Edits to a nanobody against a bacterial Cys-tRNA deacylase

The starting design is a 120-residue nanobody (VHH) modelled against bacterial Cys-tRNA(Pro)/Cys-tRNA(Cys) deacylase. All structures and binding outcomes here are computed predictions, not measurements.

Target sequence: MAKAKKTNVIRKLDQQKIPYTEMTLPEDFTAHSSEDVAEILGINPDQQFKTLVTHGKSKDHYVFLVPVNHELDLKLAAAAVGEKNIHMIAQKDLEPLTGYIHGGCSPIGMKKAFPTIIDASAQNYETIIFSAGKRGFLVEAPVNDLEKVIAQLDFADILF

Starting binder: QLQLVESGGGLVQPGGSLRLSCEASGFTVSSYVMAWYRQAPGKQRELVAFISPRGKAFYADSVKGRFTISRDNAKNTVYLQMNSLRPEDTAIYYCAKLNVGIRRDDEDYWGKGTPVTVSS

This is the structural model for those sequences.
């Protein structure tokens, strides 16, 4: 049963021997809001992060993680990565760029390495929760271990 | 030894009401997501409603406004109040303890089901 969940995220975490906890949300439950999902899973929504893929004017791409109950501030995001402007990618471009579909995008195990900024609020926790690379699959992992699996990782205040 | 015993099913006319009960033993219902599913003959089992450990209720669109899930922690029992019943609600209704949330080694556990027939 556990071995059927061999996403690229889990493989990367295993390779680095990072202690993680898997969480599942059955497909029947995936249509709910972020706050409802946190209630169903019994987790703090401030500790659950969504992965946002963006681009700047130079066609360079940047990844941002923000709590599911907050929004990315595009001006702070641009400043954090040294771009004049930051824009969300078109949804159709997500899978070709990252290998992940909407609702299953993880900062770990993308097809290419992108500069990645996690909102500084993550540093208030020993662990954070994010996608395991497939809809309905989440992983909780130590914040201090994420640099082992995210090549160009930094933290900044990026919330609206 | 876990046990879920559903009761309260039966034959009812369209527009009628039934209250299903699911008495649990071997675990505490407020520690888990508890759910009602239903399965009509020849159809896949479908989620009807569930209640979180903290007591928040959730519903499939097809039953929202007509069905109410609740629980009585003192009786370790989950209920499904079904109002304004329709022929398409005809199914075997199953109570389930779901393995959802942070690192669960348990499997889902299902009751034997209680049949509900809505017919004139």
């Amino acid at each position: 049963m556990a071995k059927a969940k061999k996403t690229n995220v889990i493989r990367k975490l295993d390779q680095q021997k990072i202690p993680y906890t898997e969480m599942t949300l059955p497909e029947d439950f995936t249509a709910h809001s972020s706050e409802d999902v946190a209630e169903i899973l019994g987790i703090n929504p401030d500790q659950q992060f969504k992965t946002l893929v963006t681009h700047g004017k130079s066609k360079d791409h940047y990844v941002f993680l923000v709590p599911v109950n907050h929004e990315l501030d595009l001006k702070l995001a641009a400043a954090a990565v040294g771009e004049k402007n930051i824009h969300m990618i078109a949804q159709k471009d997500l899978e070709p760029l990252t290998g992940y579909i909407h609702g299953g995008c993880s900062p770990i195990g993308m097809k290419k390495a992108f500069p990645t900024i996690i909102d500084a609020s993550a540093q208030n926790y020993e662990t954070i929760i994010f996608s395991a690379g497939k809809r309905g699959f989440l992983v909780e992992a130590p914040v201090n271990d994420l640099e082992k699996v995210i090549a160009q990782l930094d933290f900044a205040d990026i919330l609206f | 030894q876990l046990q879920l015993v559903e009761s309260g099913g039966g034959l009812v006319q369209p527009g009628g009401s039934l209250r299903l009960s699911c008495e649990a033993s071997g675990f505490t219902v407020s520690s888990y997501v508890m759910a009602w599913y239903r399965q009509a003959p020849g159809k896949q089992r479908e989620l009807v409603a569930f209640i979180s450990p903290r007591g928040k209720a959730f519903y499939a669109d097809s039953v929202k406004g007509r069905f109410t899930i609740s629980r009585d922690n003192a009786k370790n029992t989950v209920y499904l109040q079904m109002n304004s019943l329709r022929p398409e609600d005809t199914a075997i209704y199953y109570c389930a303890k779901l393995n959802v949330g942070i690192r669960r080694d348990d499997e889902d556990y299902w009751g034997k089901g209680t049949p509900v027939t809505v017919s004139s």

Numbering runs sequentially along each chain, without an antibody scheme. The binder's CDR2 lies against a target helix bearing Asp36, Glu39 and Ile40. Binder residues Val33, Leu47, Phe50, Leu98 and Val100 cover the target loop from Pro26 to Phe29, while CDR3 reaches the target strand at Glu22 and Met23.

1. Ser52Thr adds a methyl group to a CDR2 serine that hydrogen-bonds to target Glu39. Relative to the starting design, is this variant a tighter or a looser binder? Prediction: tighter, and it becomes the best design so far. Threonine keeps the hydrogen bond and also touches target Ile40, although binder Glu107 leaves target Met1. The methyl probably adds nonpolar contact without displacing the hydroxyl.

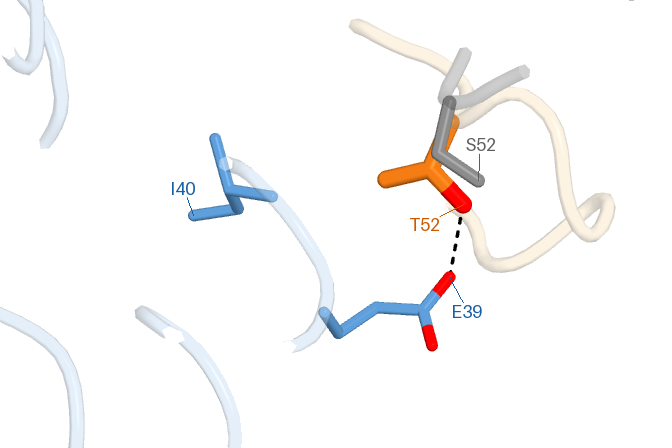
Ser52Thr beside target Glu39 and Ile40, with the old side chain gray, the new one orange and target residues blue. Only one of the repeated predictions is pictured each time, with dashes for its possible hydrogen bonds; the text goes by what most predictions agree on, which may be fewer bonds.

2. Ile102Lys puts a charge in CDR3, where isoleucine rests against target Met23. What is the effect on binding? Prediction: favourable, and the edit is carried forward. Lysine touches target Thr21 and forms a salt bridge with target Glu140. The pose shifts, bringing binder Phe50 and Leu98 onto target Pro26, while binder Phe58 takes over from Val33 and Leu98 at target Phe29. A positive charge plausibly suits this acidic neighbourhood, though the repositioning may also contribute.

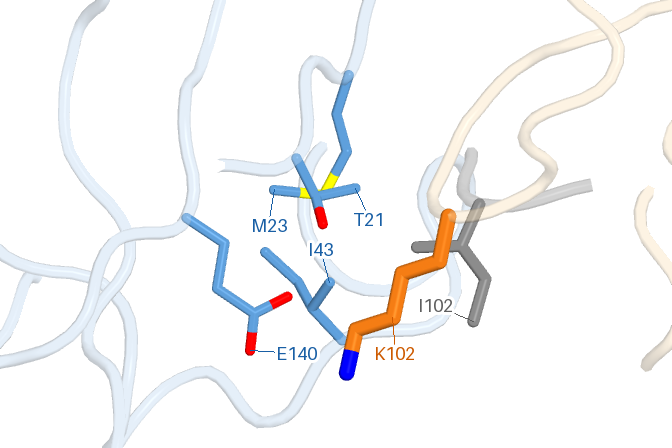
Ile102Lys with target Thr21, Met23, Ile43 and Glu140.

3. Arg104Tyr replaces a CDR3 arginine that touches target Glu22. Is it an edit one would regret ordering? Prediction: not really; binding is about the same, and the best design so far stands. Tyrosine finds no lasting partner on the target, which suggests that the arginine's contact is worth little.

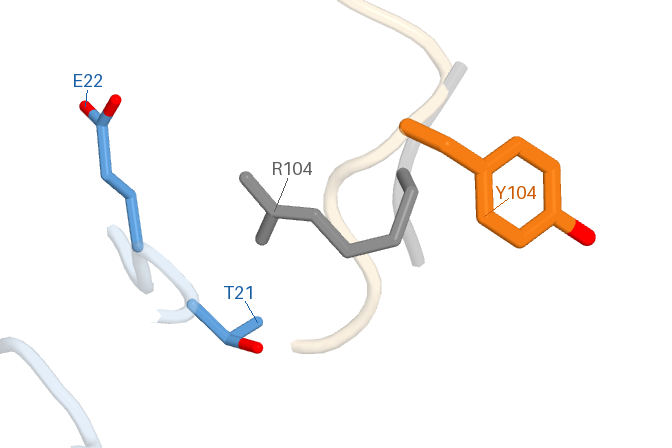
Arg104Tyr with target Thr21 and Glu22.

4. Phe58Leu removes a CDR2 ring that spans target Phe29, Asp36, Glu39 and Ile40. Does this improve binding? Prediction: no, it is a regression, and Phe58 stays. Leucine holds on to target Asp36 and Ile40 but misses Phe29 and Glu39. The broader ring seems necessary to reach the loop and the helix together.

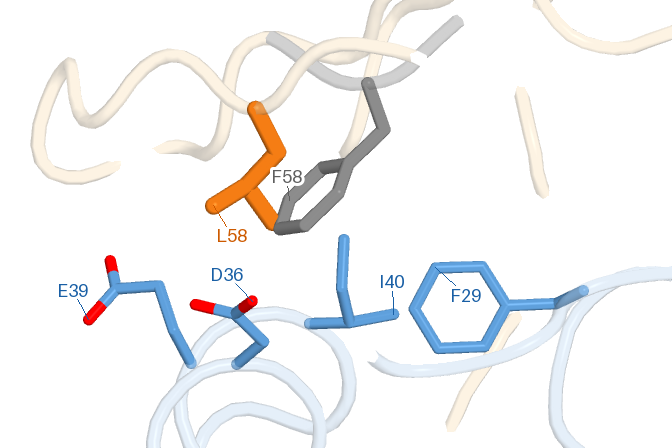
Phe58Leu with target Phe29, Asp36, Glu39 and Ile40.

5. Asp106Trp installs a large aromatic group at a CDR3 position with no stable hold on the target. What does it do to affinity? Prediction: leaves it essentially unchanged, so the edit is set aside. Tryptophan also fails to settle against the target, and its extra surface apparently goes unused.

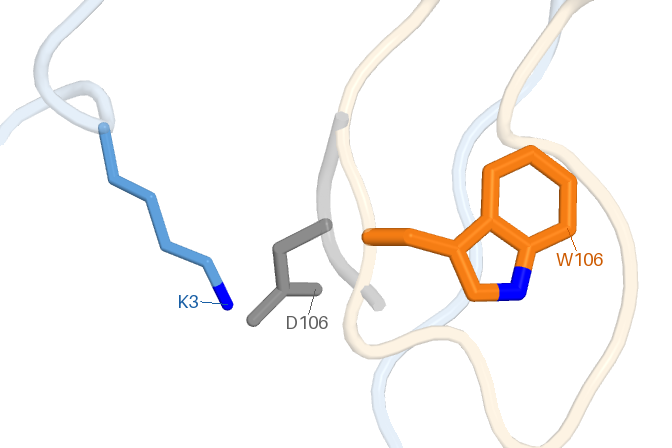
Asp106Trp with target Lys3.

6. Arg104Ser trades the CDR3 arginine lying against target Glu22 for a small polar residue. Is the variant tighter or looser than the best design so far? Prediction: neither; affinity roughly matches, and Arg104 remains. Serine, like tyrosine, makes no persistent contact, so this side chain appears to matter little.

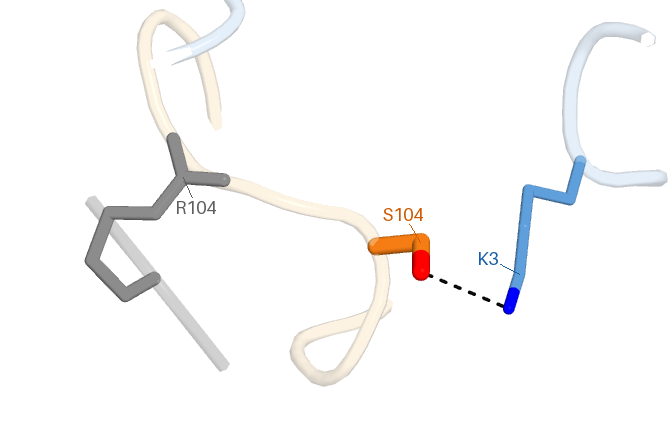
Arg104Ser with target Lys3, the old binder laid onto the new pose.

7. Asp108Leu swaps a CDR3 carboxylate touching target Met1 for a hydrophobic group. How is binding affected? Prediction: unfavourably, and the edit is dropped. Leucine has no regular target partner, and the binder moves. Its Val33 meets target Ile40 and its Tyr37 hydrogen-bonds to target Asp28, but Phe50 loses target Pro26, and Phe58 loses target Phe29 and Glu39. The cost may come from unseating those rings.

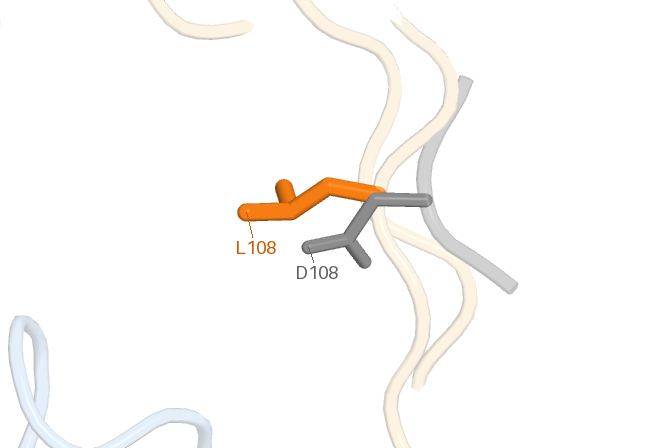
Asp108Leu, with the old binder laid onto the new pose and no target residue near enough to draw.

8. Lys56Tyr changes a CDR2 lysine that forms a salt bridge with target Asp36 and leans on Glu39. Would ordering it be a cause for regret? Prediction: probably; binding gets worse, so Lys56 is kept. Tyrosine still touches target Glu39 but cannot supply the salt bridge, which is the likely reason. Contacts also rearrange nearby, with binder Phe50 and Leu98 both leaving target Pro26.

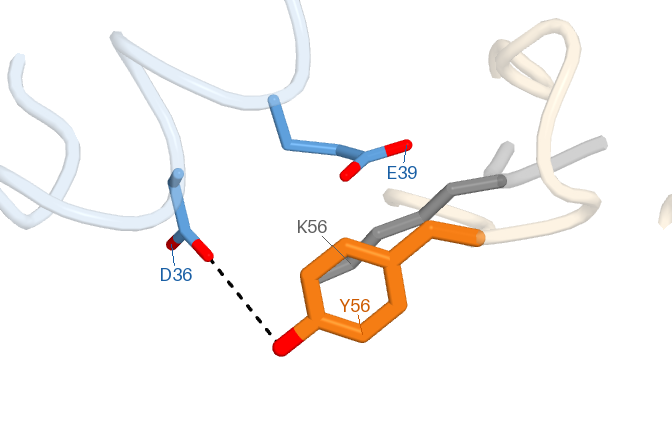
Lys56Tyr with target Asp36 and Glu39.

9. Gly101Tyr adds a side chain in CDR3, where glycine only grazes target Glu22, Met23, Thr24 and Leu41. Does the variant represent an improvement in binding? Prediction: yes, and it becomes the best design so far. The ring lies against target Thr21, Met23 and Ile43, and the tyrosine hydrogen-bonds to target Glu140, which loses its salt bridge to binder Lys102. In the binder framework, Tyr37 gains a hydrogen bond to the backbone of target Glu27, and Arg45 pairs with that residue's charge. Tyrosine probably fills space that glycine leaves empty, with possible help from these framework contacts.

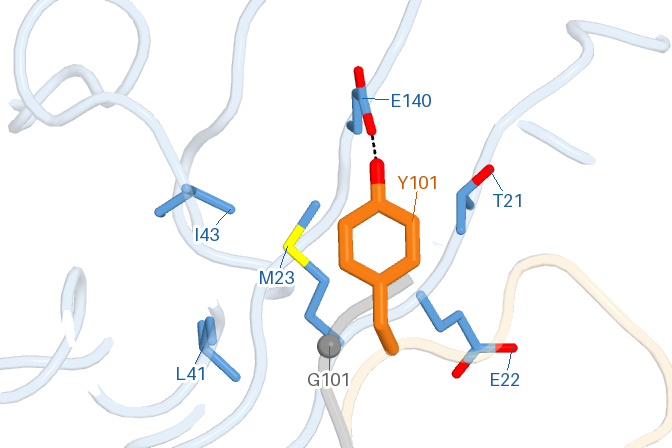
Gly101Tyr with target Thr21, Glu22, Met23, Leu41, Ile43 and Glu140.

10. Lys102Tyr replaces the CDR3 lysine, which now lies along target Glu22 and shares a backbone hydrogen bond with it. What happens to affinity? Prediction: it falls sharply, and Lys102 stays. The new tyrosine touches target Glu22 and Thr24 but lacks the backbone bond. Binder Tyr101 trades its hydrogen bond to target Glu140 for one to the backbone of target Leu41, and binder Leu47 loses its backbone bond to target Asp28. The bulky ring may pull CDR3 out of alignment with the strand.

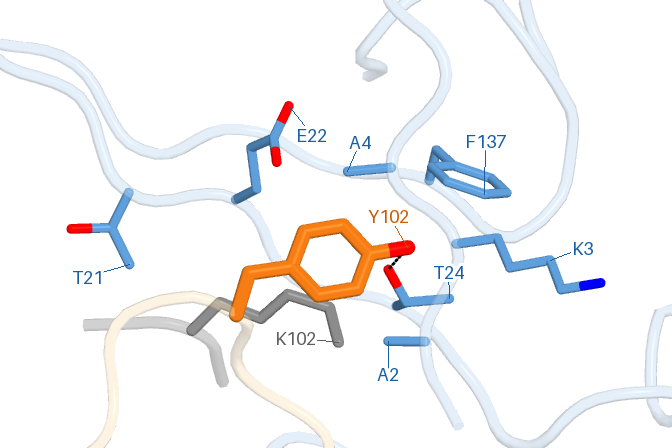
Lys102Tyr with target residues including Thr21, Glu22, Thr24 and Phe137.

11. Lys102Thr puts a short polar residue in place of the same lysine beside target Glu22. Is binding tighter or looser than in the best design so far? Prediction: looser, so the edit is not kept. The backbone bond survives, but threonine no longer rests against target Glu22, and binder Tyr37 parts from target Glu27. Backbone pairing alone seems insufficient, pointing to a role for lysine's length or charge.

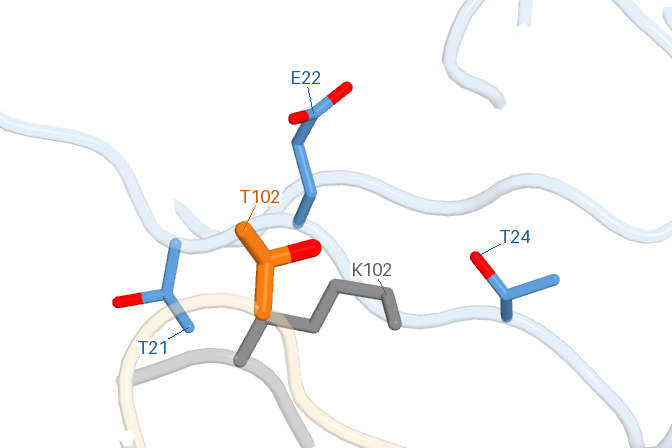
Lys102Thr with target Thr21, Glu22 and Thr24.

12. Leu98Asp brings a negative charge to the CDR3 position that covers target Pro26. How would one characterise its effect on binding? Prediction: strongly unfavourable, and Leu98 is retained. Aspartate keeps no hold on the target, the pose changes, and binder Tyr37 and Arg45 both release target Glu27. A carboxylate is probably a poor match for a nonpolar proline followed by acidic residues.

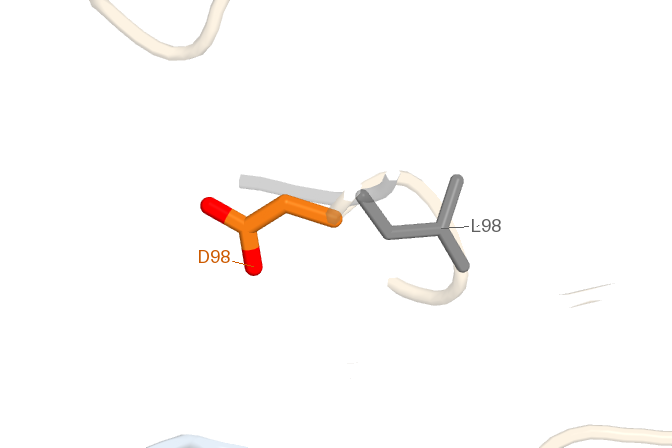
Leu98Asp, with the old binder laid onto the new pose and no target residue within drawing distance.

13. Phe50Leu shrinks a CDR2 side chain nestled among target Pro26, Phe29 and Ile40. Would one regret ordering this variant? Prediction: probably; binding weakens, and Phe50 stays. Leucine reaches only target Pro26. Binder Tyr101 gains a bond to the backbone of target Leu41, but the framework loses its grip on target Glu27. Hydrophobic character apparently needs the ring's size and shape to go with it.

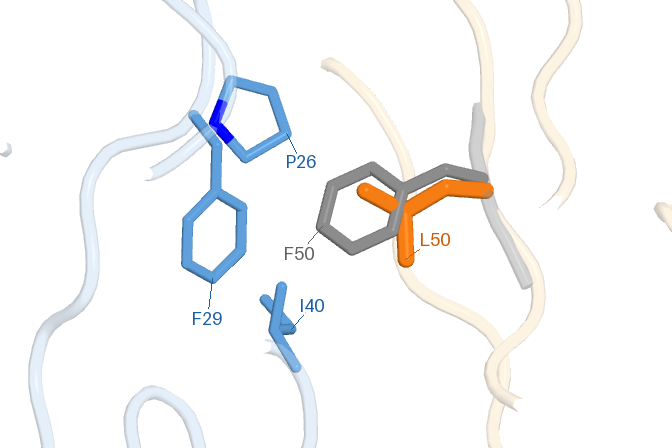
Phe50Leu with target Pro26, Phe29 and Ile40.

14. Phe50Glu substitutes an acid for the same ring amid target Pro26, Phe29 and Ile40. Is this an improvement in binding? Prediction: no, a large regression, and the edit is discarded. Glutamate touches only target Phe29, and the framework contacts with target Glu27 disappear again. Placing a charge in this nonpolar patch likely adds a desolvation cost to the loss of the ring.

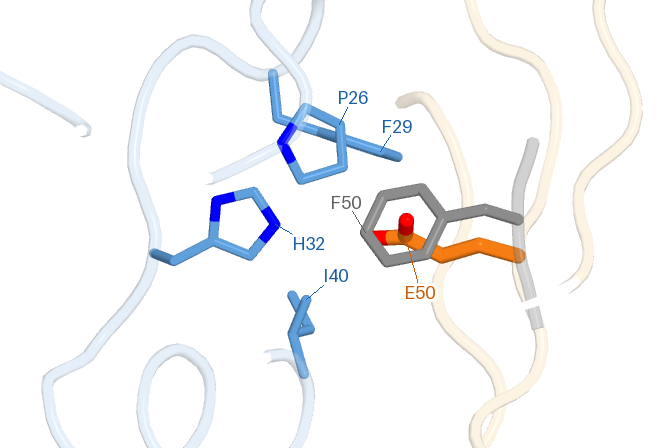
Phe50Glu with target Pro26, Phe29, His32 and Ile40.

15. Lys102Val exchanges the lysine paired with target Glu22 for a branched hydrophobic residue. What does that do to affinity? Prediction: lowers it, so lysine remains. Valine keeps the backbone bond and touches target Glu22, Met23 and Thr24. Binder Arg103 gains a salt bridge to target Asp14 and a hydrogen bond to target Tyr20, but approaches the like charge of target Lys6, while binder Tyr37 loses target Glu27. These mixed changes do not clearly explain the result.

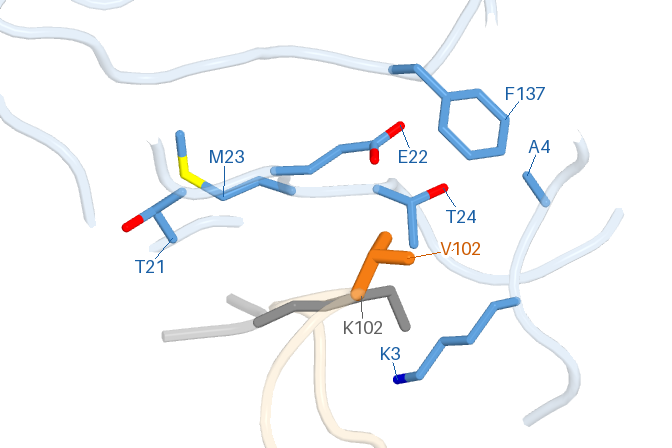
Lys102Val with target residues including Thr21, Glu22, Met23 and Thr24.

16. Lys56Arg alters the CDR2 residue that pairs with target Asp36 and touches Glu39. Is the variant a tighter or a looser binder than the best design so far? Prediction: neither; affinity is about equal, and Lys56 stays. Arginine reproduces the lysine's contacts. Set beside the tyrosine of step 8, this suggests that positive charge matters more here than exact shape.

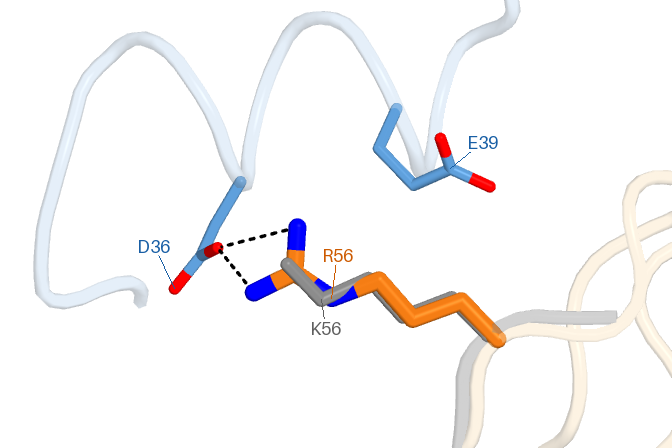
Lys56Arg with target Asp36 and Glu39.

The best design overall is the one from step 9, carrying Ser52Thr, Gly101Tyr and Ile102Lys. It is predicted to bind far better than the start, and its interface is modelled with confidence.

Final binder: QLQLVESGGGLVQPGGSLRLSCEASGFTVSSYVMAWYRQAPGKQRELVAFITPRGKAFYADSVKGRFTISRDNAKNTVYLQMNSLRPEDTAIYYCAKLNVYKRRDDEDYWGKGTPVTVSS

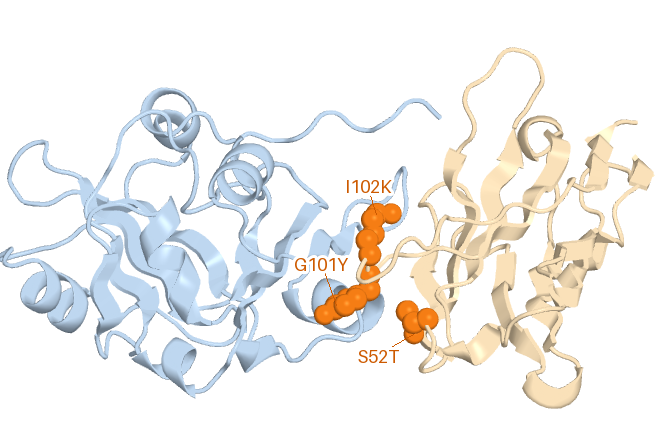
The whole final complex, with the target pale blue, the binder pale orange and side chains that differ from the start as orange spheres.

The predictions favour a binder with a nonpolar centre and charged partners around it. Binder Phe50 and Phe58 do best as aromatic rings linking target Phe29 and Ile40, with hydrophobic Leu98 over target Pro26. Along the helix, the preferred arrangement has lysine or arginine at binder position 56 facing target Asp36, and threonine at 52 bonding to target Glu39. Binder Arg54 also pairs with that glutamate, and framework Tyr37, Arg45 and Leu47 hold the target loop, though no step tests these directly.

At the target strand, the predictions favour tyrosine at binder position 101 and lysine at 102, with the CDR3 backbone bonded to target Glu22 and Thr24. Lysine is preferred even once binder Arg103 supplies the salt bridge to target Glu140. The changes to avoid in the binder are acids at 50 or 98, leucine at 50, 58 or 108, loss of the charge at 56, and the uncharged replacements tried at 102, above all tyrosine. The edits at binder positions 104 and 106 make little predicted difference.